The starting design is a nanobody (VHH) that sits with its CDR2, its CDR3 and part of its framework against a tetratricopeptide repeat protein from Acaryochloridaceae. All structures and binding outcomes here are computational predictions, and none comes from an assay.

Target: MTEKAILDLLYQQGLELTQAGHYQEALERFRQLTSLNQDDSSGWNGQGTTLAALGNLEEALTAFDHVIRLSPTDRCAWNNRGCVLRGLKRYQEAIQSFDRAIELSPGYEAALENRQDVVDQMK

Starting nanobody: QVQLQESGGGLVQAGGSLRLSCAASGSRRSFNAMGWYRQAPGKQRELVAVINSRGTNYADSVKGRFTISRDNAKNTVYLQMDSLRPEDTAVYYCNAFSINNGLSMYWGQGTQVTVSS

Co-folded model of the target and the binder:
């Protein structure tokens, strides 16, 4: 089995486990993926998503920062960073992340709604 | 405007039971997952239980003692907490999670659960 085939398998296994709600097992798959290829933004995104679902918000933030470093124009990564920052109650940083997602895609409904929710929480 | 409202927290003696409820309002859409998280003083928020269309999953520390369930007609998720221990003491948060077009997470305000020995 080629290295690419192994990375693809780990990614697909991680996605299936995430969809089943088996977040710790999914996290293990995405960690194996990034240990074999630290430049795989999909693997870091999977880590961030599963860490967030586990409630490990600080680690999720680090993983999404890896995605952004690898793909700075990824609107979803900026939205996801904002959501994690909101969960950490780092509201100003959350707004900055959502603004970056909206700049990249002005009609991005998730980012617009998530940003408004932060504003409402700040009064 | 999605709002999550937790209820059912309180003070209970070790070995006792509580049932938490979380009603979602202002939403016409289902979520990918709904779950319960908890945060004890000085600790990180941790997943307790999650329910989605494919089933349920629990933190190892609560397996066999806690049961998550959902009433779709009431747009409400429940956490039945049995055989409670002092280490279960925390603020319990309801969460609703959607991944359509990126991550969206909605948190309740939390309900205190205190388990005395």
């Amino acid at each position: 089995m080629t290295e690419k085939a192994i990375l693809d398998l780990l990614y697909q296994q991680g996605l299936e486990l995430t969809q089943a709600g088996h977040y710790q097992e999914a996290l293990e798959r995405f960690r194996q993926l990034t240990s074999l290829n630290q430049d795989d933004s999909s693997g870091w995104n999977g880590q961030g998503t599963t860490l967030a679902a586990l409630g490990n918000l600080e680690e999720a933030l680090t993983a999404f920062d890896h995605v952004i470093r690898l793909s700075p124009t990824d609107r979803c990564a900026w939205n996801n960073r904002g959501c994690v920052l909101r969960g950490l109650k780092r509201y100003q940083e959350a707004i900055q992340s959502f603004d970056r997602a909206i700049e990249l895609s002005p009609g991005y409904e998730a980012a617009l709604e998530n940003r408004q929710d932060v504003v409402d929480q700040m009064k | 405007q999605v709002q999550l409202q937790e209820s059912g927290g309180g003070l209970v003696q070790a070995g006792g039971s509580l049932r938490l409820s979380c009603a979602a309002s202002g939403s016409r859409r289902s979520f990918n997952a709904m779950g319960w998280y908890r945060q004890a003083p000085g600790k990180q928020r941790e997943l307790v239980a999650v329910i989605n269309s494919r089933g349920t999953n629990y933190a190892d520390s609560v397996k066999g003692r806690f049961t998550i369930s959902r009433d779709n007609a009431k747009n409400t998720v429940y956490l039945q907490m049995d055989s409670l221990r002092p280490e279960d003491t925390a603020v319990y948060y309801c969460n609703a999670f959607s991944i359509n077009n990126g991550l969206s997470m909605y948190w309740g305000q939390g309900t205190q659960v205190t388990v005395s020995s």

Numbering is sequential along each chain and follows no antibody scheme. In CDR2, R54 forms a salt bridge with target E16, N52 and N57 hydrogen-bond to the target backbone, and V50 rests on target Y23. Framework residues Y37 and L47 cover the patch around target A53 to G55. In CDR3, the backbones of N101, L103 and M105 hydrogen-bond to target N79, N80, R86, Y108 and N114. Each variant is made from and compared with the best design so far, called the parent.

For the R54V variant, the interface is predicted to bind worse. The CDR2 arginine lies across target Q19 and A20 and pairs with E16. Valine, short and uncharged, only grazes A20, so the lost reach and charge probably both matter in this pose.

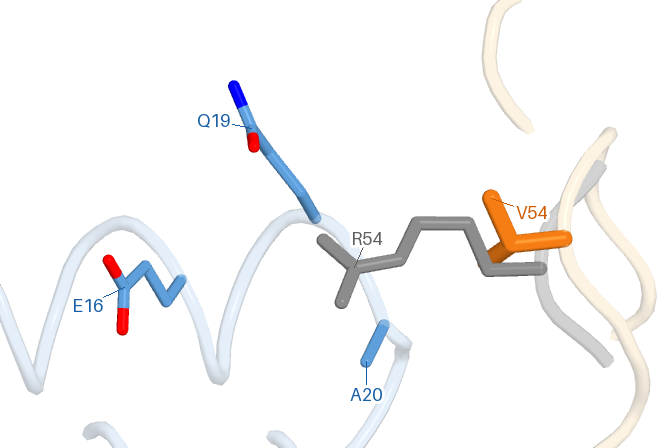
R54V beside target E16, Q19 and A20, with the old side chain gray, the new one orange and target residues blue. Only one of the repeated predictions is pictured each time, with dashes for its possible hydrogen bonds; the description keeps to bonds found in a majority of the models.

Variant F97I, in CDR3, gives a loss in predicted affinity. Phenylalanine just brushes target T49, whereas isoleucine settles against target A53. Binder V50 gains contact with target G21, and binder Y37 leaves target G55. This exchange does not clearly explain the loss.

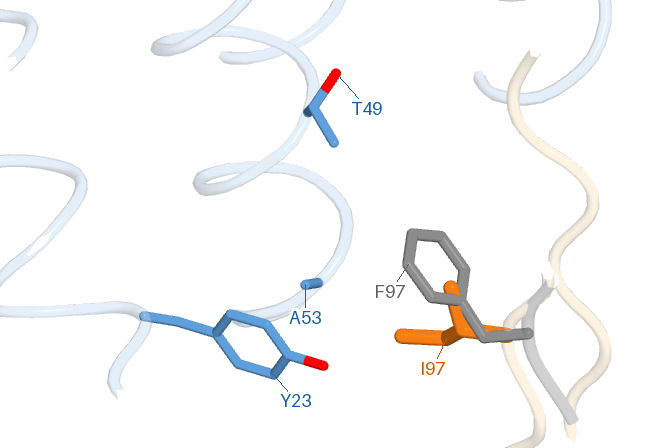
F97I with target Y23, T49 and A53.

Owing to R54I, the modelled complex weakens. Isoleucine makes only marginal contact with target Q19 and A20 and cannot pair with E16. As with valine, a branched hydrocarbon seems a poor substitute for arginine here.

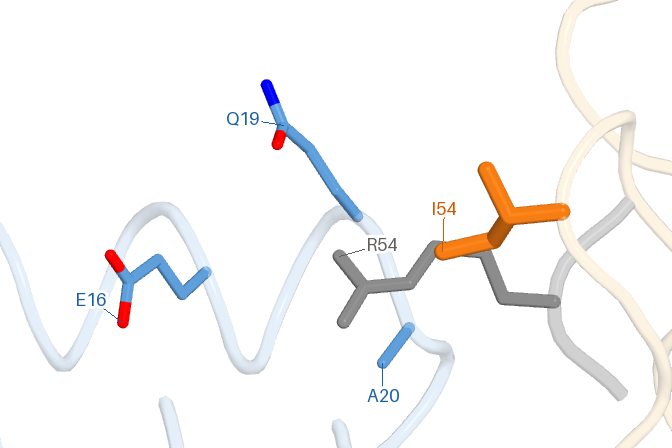
R54I with target E16, Q19 and A20.

The R54L variant is predicted to bind far worse. Leucine also removes the charge that pairs with target E16, but the nanobody can no longer be placed reliably. Why it fares so much worse than its isomer isoleucine is unexplained.

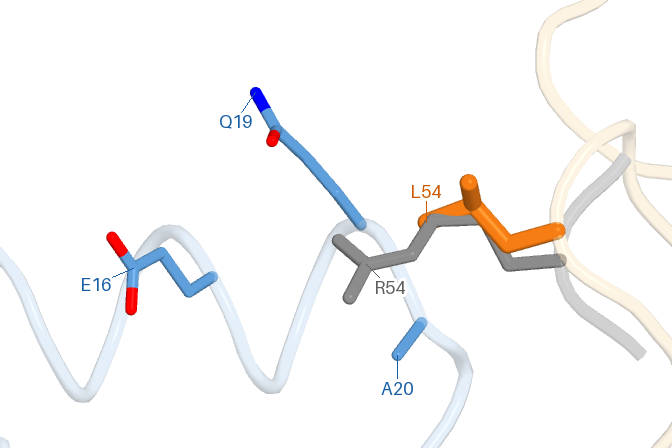
R54L with target E16, Q19 and A20.

Variant F97Y brings a large loss in predicted affinity and has no dependable binding mode. It adds only a hydroxyl to a ring that skims target T49. That group may lack room or a hydrogen-bond partner, though the contacts cannot confirm either.

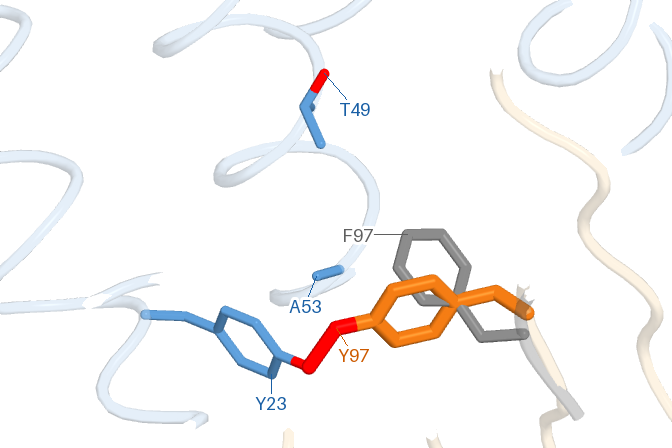
F97Y with target Y23, T49 and A53.

With N57Y, the computed complex weakens sharply and its geometry becomes uncertain. The parent's CDR2 asparagine sits against G21, in a target loop, and hydrogen-bonds to its backbone. A bulky aromatic ring is unlikely to reproduce that close polar fit.

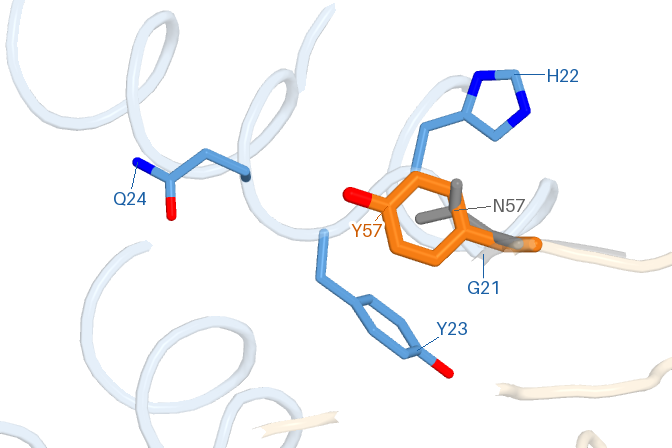
N57Y with target G21, H22, Y23 and Q24.

For R54H/N57T/N101F, predicted binding is far worse, with no reliable pose. The variant replaces the side chains that engage target E16 and G21, along with the CDR3 residue whose backbone bonds to target Y108. Their separate contributions cannot be resolved.

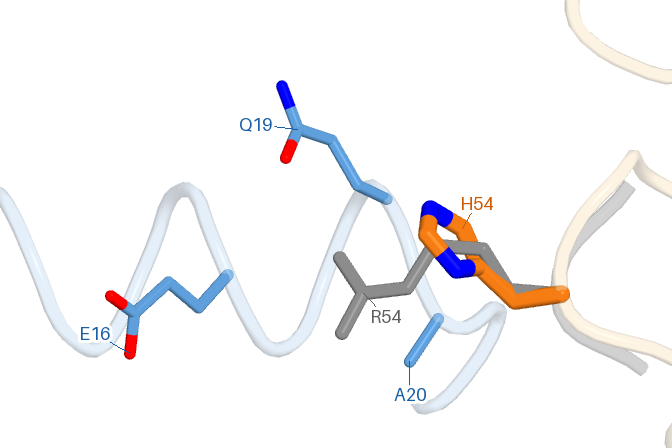
R54H with target E16, Q19 and A20.

Variant L103N shows a large drop in predicted affinity and cannot be positioned with confidence. In the parent, this CDR3 leucine nestles against target N80 and C83 while its backbone bonds to N79, N80 and N114. Asparagine is similar in size but polar, which suggests that the site needs a nonpolar side chain despite the surrounding amides.

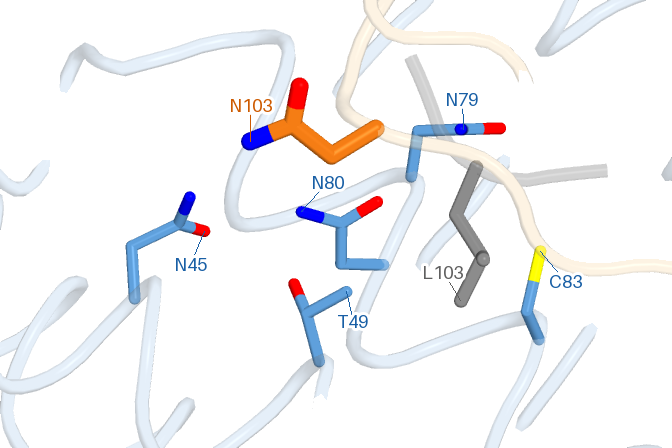
L103N with target N45, T49, N79, N80 and C83.

Owing to V50T/L103I/S104G, the modelled complex weakens greatly and lacks a well-defined arrangement. Threonine adds polarity where valine meets target Y23, isoleucine reshapes the side chain beside target N80 and C83, and glycine replaces a serine that lightly touches target C83, A110 and N114. Glycine may also loosen CDR3, but no single cause is established.

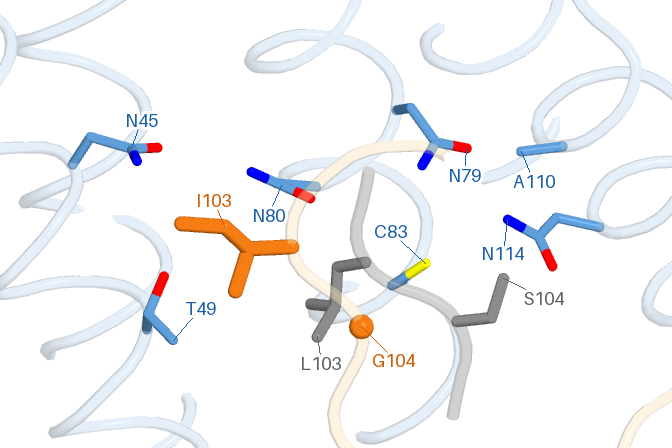
L103I/S104G with target N45, T49, N79, N80, C83, A110 and N114.

The L103R variant is expected to bind far worse, and no trustworthy pose emerges. A long, charged side chain is probably hard to accommodate where leucine fits against target N80 and C83, in line with the asparagine result.

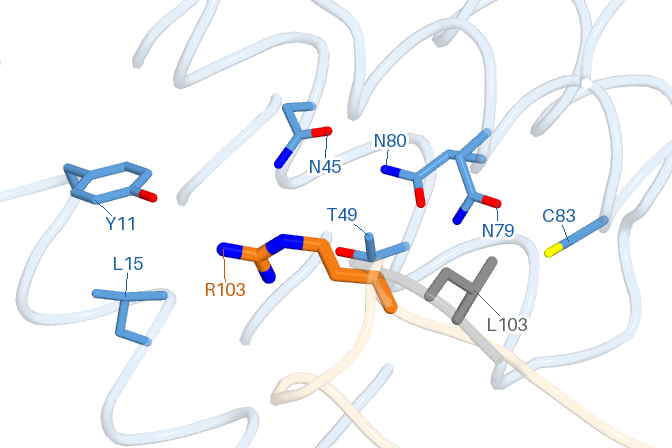
L103R with target residues including T49, N79, N80 and C83.

Variant L103I alone gives a loss in predicted affinity. Isoleucine retains contact with target N80 and C83 and adds T49 and F64. Its backbone still bonds to N79 and N80 but no longer to N114, so branching next to the backbone may disturb the loop's fit. The loss is milder than with V50T/L103I/S104G, implying that one or both of the other substitutions add to the damage there.

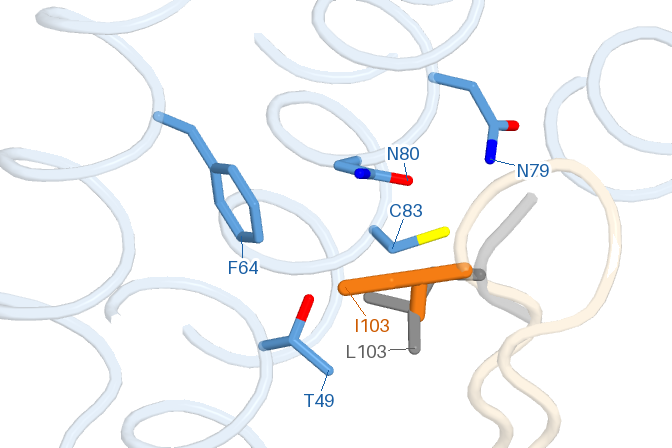
L103I with target T49, F64, N79, N80 and C83.

With R54G/L103M/M105F, the computed complex becomes much weaker and its pose is unresolved. The variant removes the salt bridge to target E16, puts a more flexible side chain at binder position 103, and swaps the methionine beside target A52 for a rigid ring. Any of these could contribute.

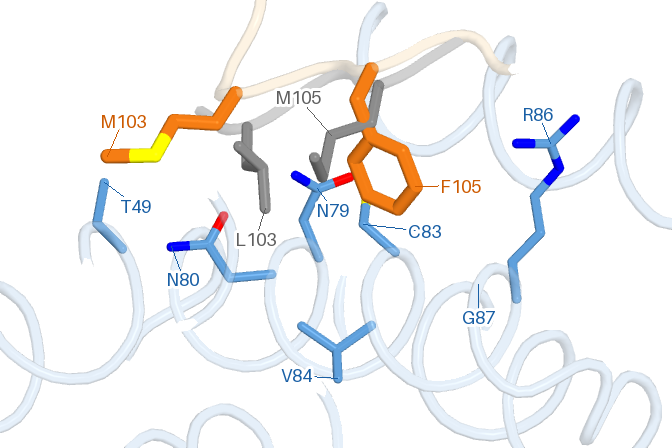
L103M/M105F laid onto the parent's pose, with target T49, N79, N80, C83, V84, R86 and G87.

For the R54S variant, the interface is predicted to bind worse. Serine keeps only a glancing contact with target A20, and binder L47 also parts from target Y23. A small polar residue, like the aliphatic ones, apparently fails to replace the arginine's salt bridge and packing.

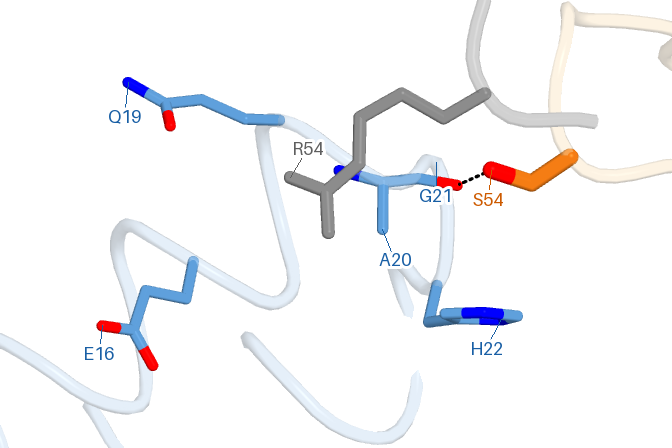
R54S with target E16, Q19, A20, G21 and H22.

Variant N57L lowers predicted affinity. Leucine lies against target G21 and H22 but gives up the hydrogen bond to the G21 backbone, a plausible cost that also fits N57Y. Elsewhere, binder S104 bonds to target N114 and binder W107 reaches target G55, while binder Y37 and L47 lose their respective contacts with target G55 and Y23.

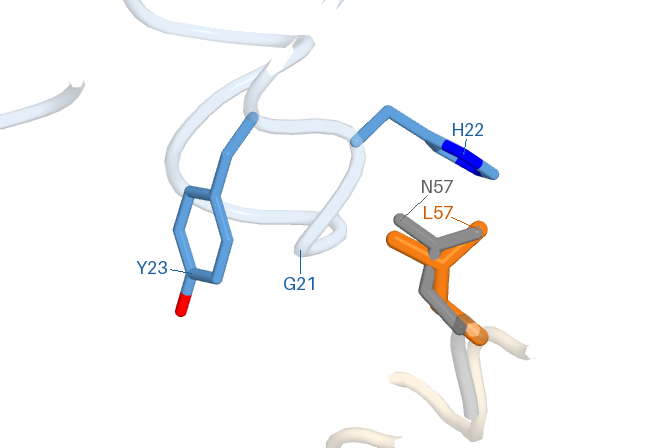
N57L with target G21, H22 and Y23.

Owing to N52T, the modelled complex strengthens. Threonine preserves this CDR2 position's hydrogen bond to the backbone of target Q19 and also packs against that residue, perhaps helped by its methyl group. Binder V50 and F97 now rest on target G21 and T49, respectively, and binder S104 bonds to target N114, although binder Y37 leaves target G55. This variant replaces the starting design as the parent.

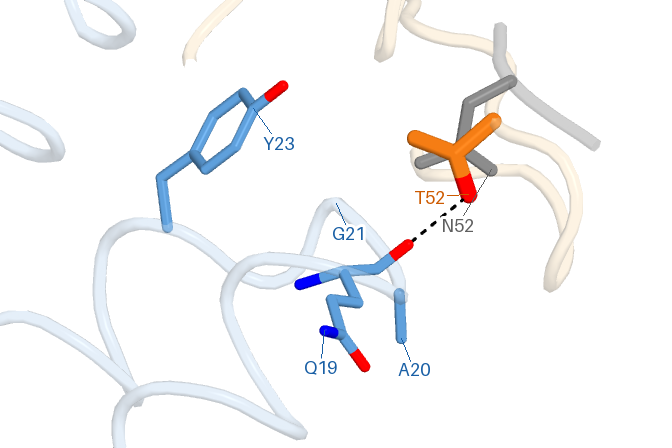
N52T with target Q19, A20, G21 and Y23.

The F97M variant is predicted to bind better. In the N52T parent, phenylalanine contacts target T49 and A53, whereas methionine keeps A53 and reaches Y23. Its flexible, unbranched chain may follow this surface better than a ring or a branched residue, though isoleucine and tyrosine were tried on a different parent. N52T/F97M is carried forward.

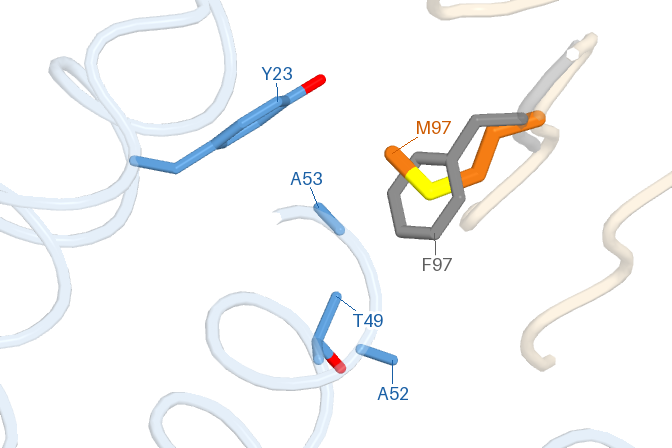
F97M with target Y23, T49, A52 and A53.

Variant N101I/L103T/M105T causes a large loss in predicted affinity, leaving no credible pose. Each of these CDR3 positions bonds to the target through its backbone in the parent, and each now carries a β-branched side chain. A distorted loop or lost nonpolar contact with target C83 and A52 could be responsible, but the substitutions are not tested separately.

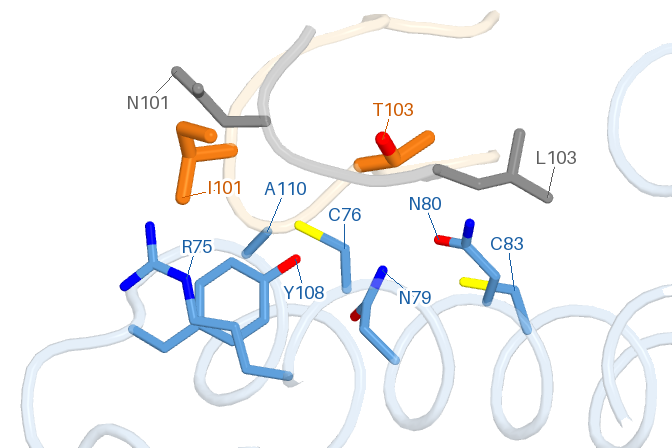
N101I/L103T laid onto the parent's pose, with target R75, C76, N79, N80, C83, Y108 and A110.

With R54G/N101D/S104R, the computed complex strengthens. In CDR3, D101 keeps the backbone bond to target Y108 and adds a salt bridge to R75. Binder R104 trades serine's bond to target N114 for packing on A110 and a salt bridge to E113. In this parent, R54 lies on target Q19 and A20 and bonds to Q19 rather than E16, so its removal may cost less than before. The glycine forms a backbone-to-backbone hydrogen bond with target G21.

The pose also shifts. Binder Y37 moves from target A53 to L57, binder Q39 engages target K89, and binder L47 leaves target Y23. Complementary charges are a plausible source of the gain, but no substitution can be credited alone. All three are kept.

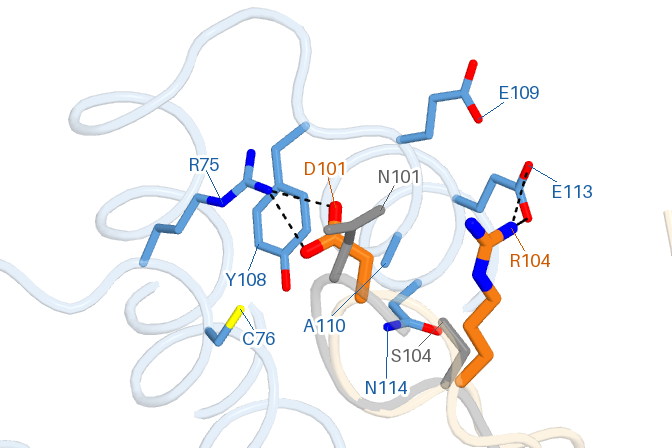
N101D/S104R with target R75, C76, Y108, E109, A110, E113 and N114.

The best design overall is N52T/R54G/F97M/N101D/S104R. It is predicted to bind far better than the starting design, and its interface is modelled with confidence.

Final nanobody: QVQLQESGGGLVQAGGSLRLSCAASGSRRSFNAMGWYRQAPGKQRELVAVITSGGTNYADSVKGRFTISRDNAKNTVYLQMDSLRPEDTAVYYCNAMSINDGLRMYWGQGTQVTVSS

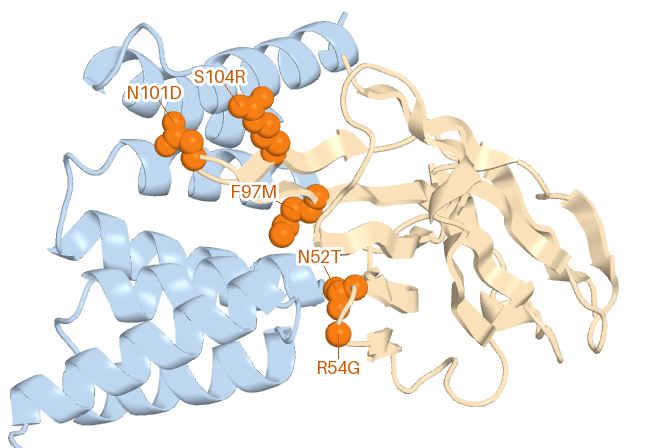
The final complex, with the target pale blue, the binder pale orange and side chains that differ from the start as orange spheres.

Against this target, the predictions favor a CDR3 whose backbone bonds to target N79, N80, R86, Y108 and N114, with leucine at binder position 103 against target F64, N80 and C83. They favor flexible, nonpolar methionine at binder position 97, over target A52 and A53. An acid at 101 facing target R75 and a base at 104 facing target E113 are favored as a set with glycine at 54. In CDR2, compact polar residues such as T52 and N57 suit the target's accessible backbone, and framework Y37, Q39 and W107 extend the interface over target L57, R86 and K89.

The predictions disfavor polar, charged or β-branched residues at binder position 103, leucine or tyrosine at 57 and, at least in the starting design, isoleucine or tyrosine at 97. They also disfavor replacing binder R54 on its own while it pairs with target E16.